Substitutions in an antibody Fv against a thioredoxin-like protein

The site on this thioredoxin-like protein from Lachnospiraceae posed a mixed chemical problem: a binder had to cover hydrophobic side chains while accommodating an acidic helix and a polar turn beside them. All structures and binding effects described here were inferred by computation, not observed experimentally.

Target sequence: MQVTLIVLFAHWCPKCNMMMPVVDEIEEVYKEQLEVVRIDIEKETEIAKDYSIQIVPTFVIMKQGNEVMRMAGIIGEEILKKRIETVIGK

Starting Fv: VH: EVQLLESGGGLVQPGGSLRLSCAASGFSIRYHAMNWVRQAPGKGLEWVSSIEPFKDTKYYADSLKGRFTISRDNSKNTLYLQMNSLRAEDTAVYYCARMNFMRESIWGQGTLVTVSS VL: QSVLTQPPSASGTPGQRVTISCTGTSSNILDENPVSWYQQLPGTAPKLLIYGNSKRQSGVPNRFSGSKSGTSASLAISGLRSEDFADYYCGTLDDEADDIVFGGGTRLEIK

Numbering is sequential along each chain. Binder residues are labelled heavy-chain or light-chain, and unlabelled residues belong to the target. Each design was made from, and compared with, the best one so far, called the parent.

The first design combined heavy-chain Glu52Met and Pro53Leu in CDR-H2. The glutamate had rested against Gln64 and Gly65 in the target's turn, and the proline against Gly65. The pair was classified as affinity-reducing in the prediction and was dropped. No reliable pose emerged, and the two effects could not be separated.

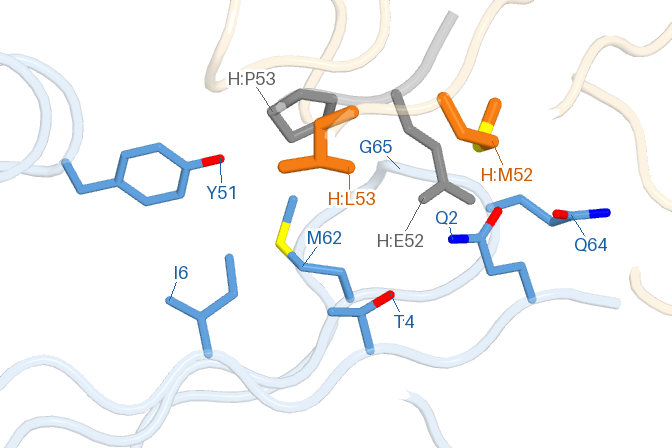
Heavy-chain Glu52Met and Pro53Leu near Met62, Gln64 and Gly65, with old side chains gray, new ones orange and target residues blue. Dashes in these pictures mark polar contacts in a single prediction; the text follows the consensus of the predictions, so the two can differ.

Heavy-chain Ala33Asn replaced a CDR-H1 alanine that touched Gly65. With this substitution, the target was predicted to find the Fv a tighter partner, and the design became the parent. Asparagine kept that contact and hydrogen-bonded to Asn66, which a methyl group cannot do. Heavy-chain Pro53 also gained contact with Met62, and heavy-chain Phe54 with Tyr51, suggesting that the neighboring loop was better seated.

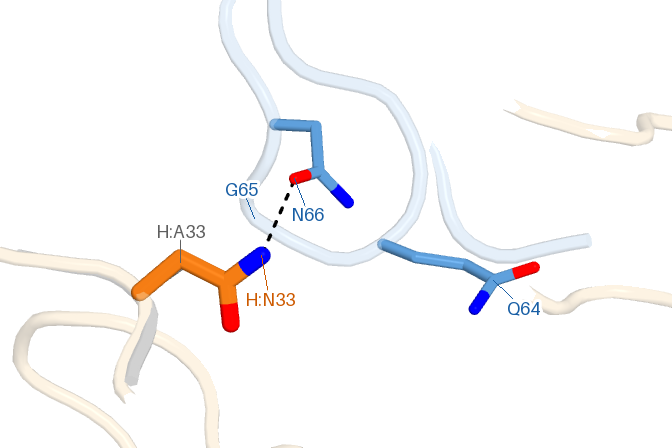
Heavy-chain Ala33Asn beside Gln64, Gly65 and Asn66.

Heavy-chain Tyr31Arg changed a CDR-H1 tyrosine that lay against Glu46, Ile47 and Asp50, hydrogen-bonded to Glu44 and made a backbone hydrogen bond to Tyr51. Predicted affinity worsened, and the parent was retained. Arginine formed salt bridges with Glu44 and Asp50, but packing against Glu46 and Asp50 disappeared, as did the hydrogen bond from heavy-chain His32 to Asp50. Charge pairing apparently could not replace the ring's fit along the helix.

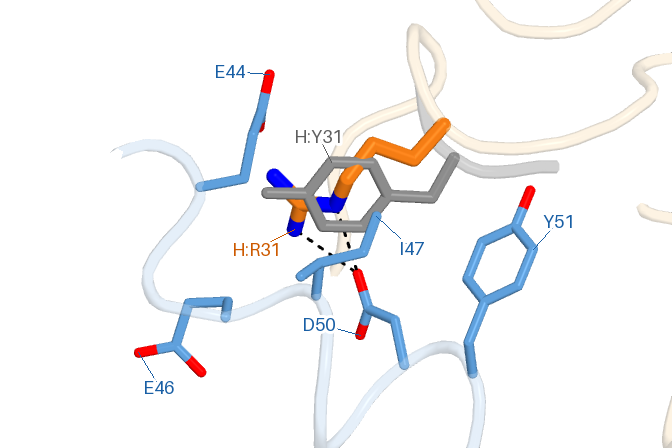
Heavy-chain Tyr31Arg with Glu44, Glu46, Ile47 and Asp50.

Light-chain Ile100Leu altered a CDR-L3 residue that only grazed Asn66. Against the parent, it was predicted to tie on binding and was not kept. Leucine was equally peripheral, so the isomer probably presented little that was new to the target.

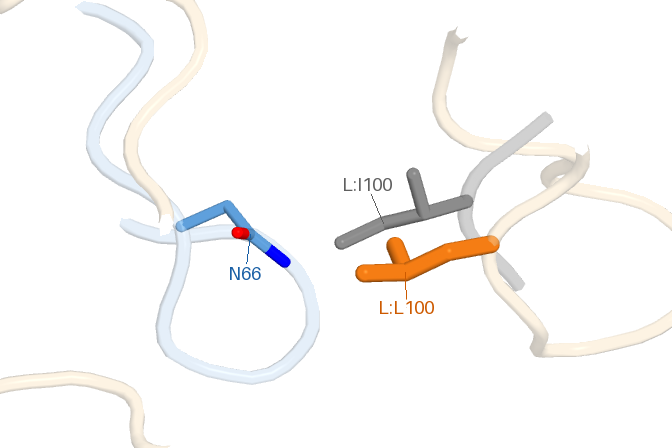
Light-chain Ile100Leu near Asn66.

Heavy-chain Pro53Thr replaced the CDR-H2 proline lying against Met62 and Gly65. This variant was predicted to bind far worse and was discarded. It could not be placed with confidence, although loss of proline's backbone constraint was a plausible cause.

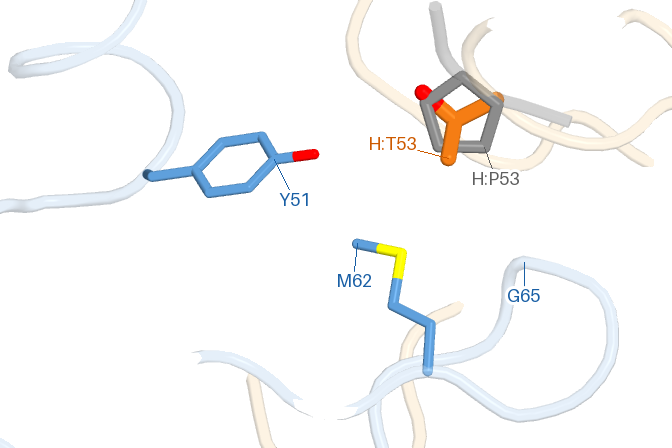
Heavy-chain Pro53Thr with Tyr51, Met62 and Gly65.

Heavy-chain Phe54Tyr added a hydroxyl to the CDR-H2 ring that contacted Ile6, Ile39, Ile47 and Tyr51. Modelled association was strongly disfavored relative to the parent, which was kept. No dependable pose was obtained. The hydroxyl may have been too bulky or too costly to bury in this hydrophobic patch.

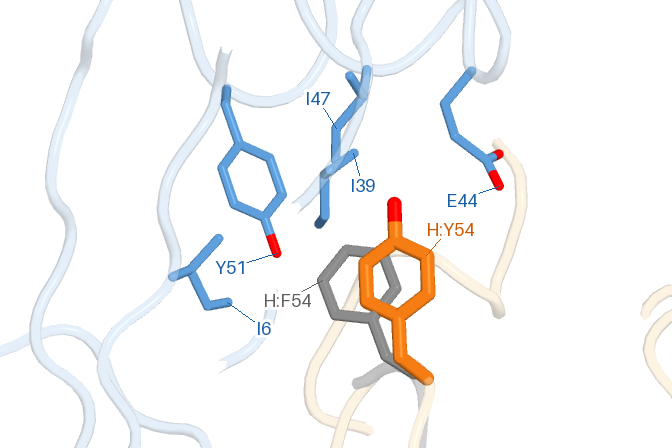
Heavy-chain Phe54Tyr among Ile6, Ile39, Ile47 and Tyr51.

Heavy-chain Tyr31Pro replaced the tyrosine that lay along the acidic helix and bonded to Glu44. The prediction classed it as affinity-reducing, and it was set aside. Proline touched Ile47 and Tyr51 and kept the backbone hydrogen bond, but no longer reached Glu44, Glu46 or Asp50. Heavy-chain Phe54 lost contact with Tyr51, and heavy-chain Lys55 its hydrogen bond to Thr4. Reduced coverage of the helix was again the likely cost.

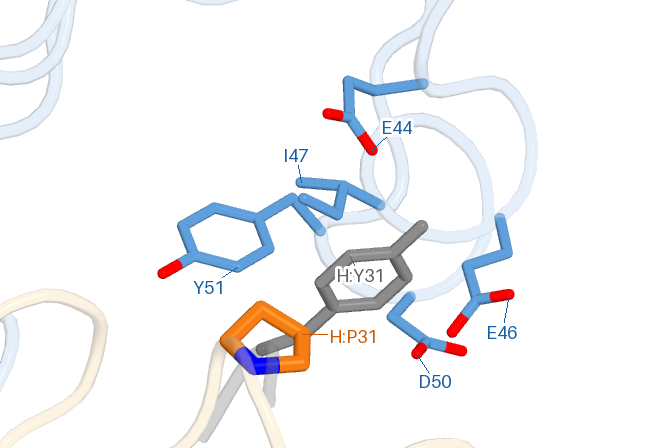
Heavy-chain Tyr31Pro with Glu44, Ile47, Asp50 and Tyr51.

Heavy-chain Tyr31Ile and Glu52Gln together changed that tyrosine and the glutamate adjoining Gln64 and Gly65. The resulting Fv was predicted to be a much looser partner and was not adopted. Without a credible pose, the loss could not be traced to particular contacts or to either substitution.

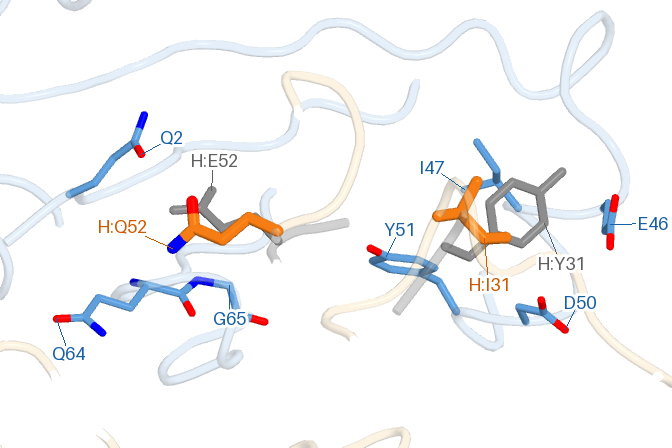
Heavy-chain Tyr31Ile and Glu52Gln near Ile47, Asp50, Gln64 and Gly65.

Heavy-chain Glu52Ser shortened the side chain lying against Gln64 and Gly65. Computed affinity declined, leaving the parent in place. Serine merely brushed Gly65, while heavy-chain Phe54 lost its Tyr51 contact and heavy-chain Lys55 its bond to Thr4. Serine was probably too short to support the loop against the turn.

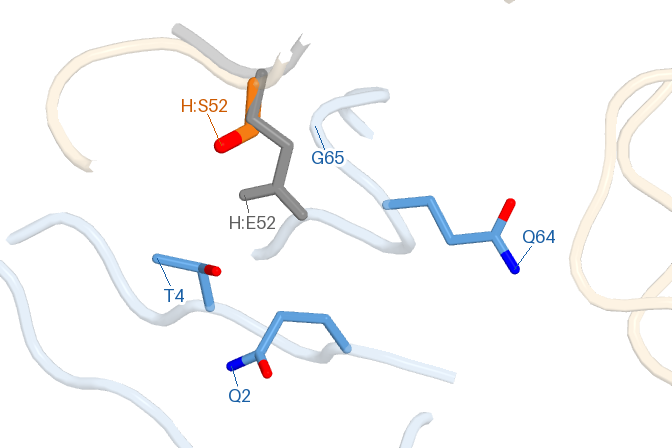
Heavy-chain Glu52Ser with Thr4, Gln64 and Gly65.

Light-chain Asp99Ser changed a CDR-L3 residue that made a backbone hydrogen bond to Gln64. It was predicted to win on binding against the parent and was carried forward. That bond persisted, heavy-chain Asn33 gained packing against Asn66, and light-chain Asp98 lost its backbone bond to Gln64. These contacts did not clearly explain the gain, though removing a charge from an acidic loop may have eased repulsion.

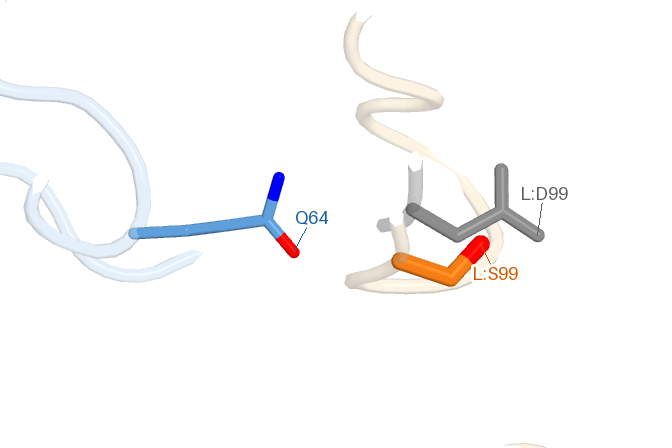
Light-chain Asp99Ser beside Gln64.

Heavy-chain Asn100Asp in CDR-H3 was paired with light-chain Leu93Ile in CDR-L3. The asparagine had scarcely reached Asn66 and Glu67, while the leucine contacted Lys63 and Asn66. This variant was predicted to bind better and became the parent. Aspartate packed against Asn66 and hydrogen-bonded to the Glu67 backbone, and isoleucine retained only Asn66. Heavy-chain Asn33 traded packing for a hydrogen bond with Asn66, and heavy-chain Arg103 gained a salt bridge with Asp50 and a bond to its backbone. This polar network plausibly supplied the gain, but neither substitution was tested alone.

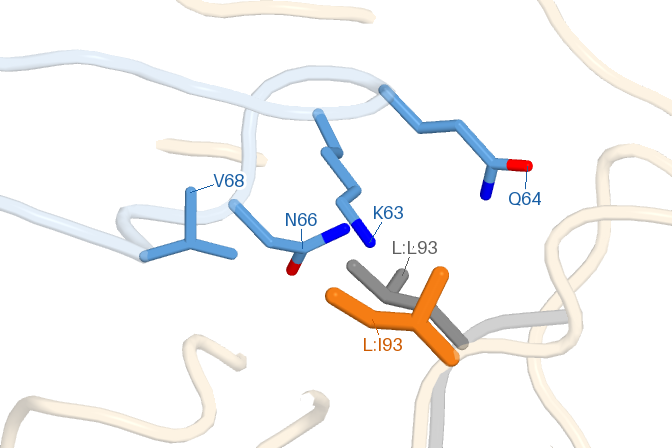
Light-chain Leu93Ile with Lys63, Gln64, Asn66 and Val68.

Light-chain Asp95Tyr replaced a CDR-L3 aspartate salt-bridged to Lys63. Modelled association was on par with the parent, which was retained. Tyrosine lay against Lys63 and Gln64 and made a backbone hydrogen bond to Gln2. The new contacts seemingly offset the loss of the salt bridge and of some heavy-chain contacts with Asn66 and Glu67.

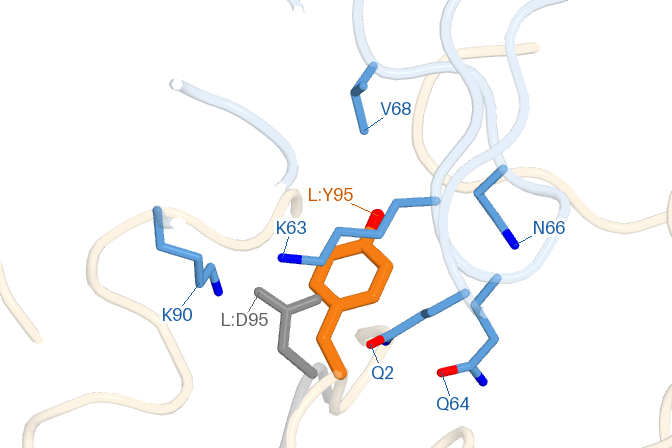
Light-chain Asp95Tyr near Gln2, Lys63 and Gln64.

Heavy-chain His32Tyr enlarged a CDR-H1 residue that touched and hydrogen-bonded to Asp50. It was classified as strongly affinity-reducing in the prediction and was rejected. Tyrosine still touched Asp50 but bonded to its backbone, while heavy-chain Arg103 left Asp50 and paired with Glu67. The larger ring may have displaced the arginine.

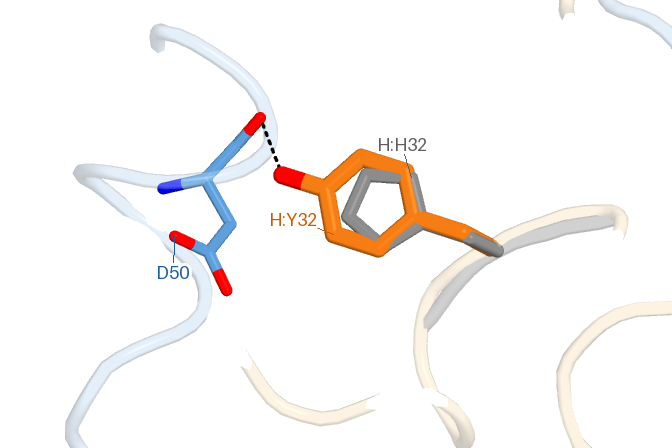
Heavy-chain His32Tyr beside Asp50.

Heavy-chain Pro53Glu and Tyr59His changed the CDR-H2 proline contacting Met62 and Gly65 and the tyrosine contacting Gln64. With both, the Fv was expected to be a far looser partner, and the parent stood. Glutamate kept the proline's contacts, and histidine touched Gln2 and Gln64. However, heavy-chain Asn33 lost its hydrogen bonds to Asn66 and the Gln64 backbone, and heavy-chain Phe54 lost Tyr51, suggesting a disturbance spread across adjacent loops.

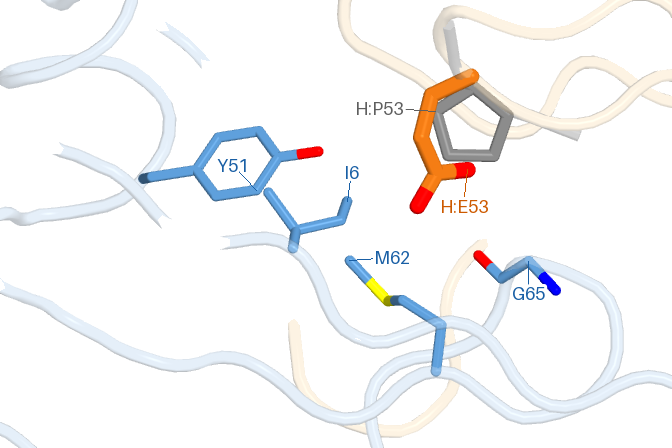
Heavy-chain Pro53Glu, from the paired design, with Tyr51, Met62 and Gly65.

Heavy-chain Pro53Glu was also made alone, at the same contact with Met62 and Gly65. It was predicted to lose heavily to the parent on binding and was not kept. The same neighboring contacts vanished, so this substitution sufficed for a large loss. As with threonine, and possibly leucine, the loop probably missed the compact, rigid proline.

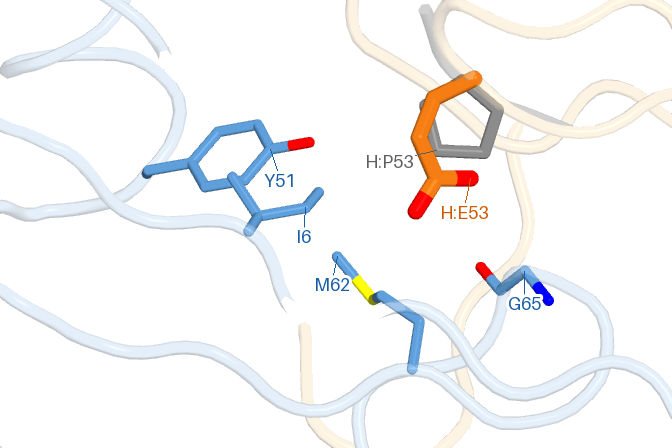
Heavy-chain Pro53Glu alone, with Ile6, Tyr51, Met62 and Gly65.

The best design overall carried heavy-chain Ala33Asn and Asn100Asp with light-chain Leu93Ile and Asp99Ser. It was predicted to bind far better than the starting Fv, and its interface was modelled with confidence.

Final Fv: VH: EVQLLESGGGLVQPGGSLRLSCAASGFSIRYHNMNWVRQAPGKGLEWVSSIEPFKDTKYYADSLKGRFTISRDNSKNTLYLQMNSLRAEDTAVYYCARMDFMRESIWGQGTLVTVSS VL: QSVLTQPPSASGTPGQRVTISCTGTSSNILDENPVSWYQQLPGTAPKLLIYGNSKRQSGVPNRFSGSKSGTSASLAISGLRSEDFADYYCGTIDDEADSIVFGGGTRLEIK

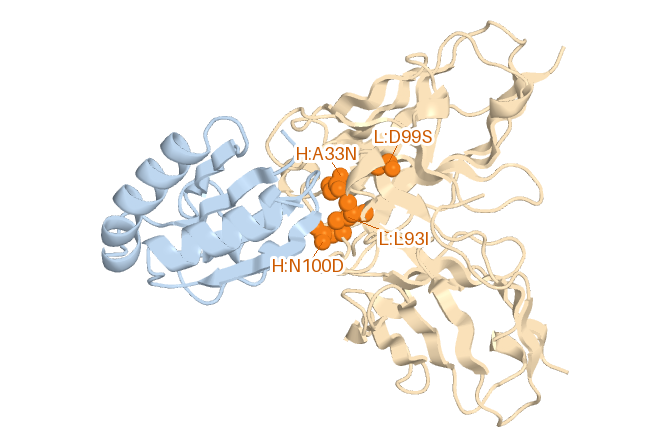
The final complex, with the target pale blue, the binder pale orange and side chains that differ from the start as orange spheres.

The predictions favored an interface carried mainly by the heavy chain. The isoleucine-rich patch suited the nonpolar ring of heavy-chain Phe54. The acidic helix suited heavy-chain Tyr31 for broad aromatic contact, with heavy-chain His32 and Arg103 sharing Asp50. The stretch from Met62 to Glu67 favored a rigid heavy-chain Pro53, the reach of heavy-chain Glu52 and hydrogen bonding from heavy-chain Asn33. Heavy-chain Asp100 was favored there too, though tested only with light-chain Ile93. Light-chain position 99 preferred a small neutral serine to aspartate, whereas light-chain positions 95 and 100 tolerated the changes tried. The predictions argued against adding a hydroxyl at the hydrophobic patch, replacing the proline, enlarging the histidine, or trading aromatic packing on the helix for salt bridges.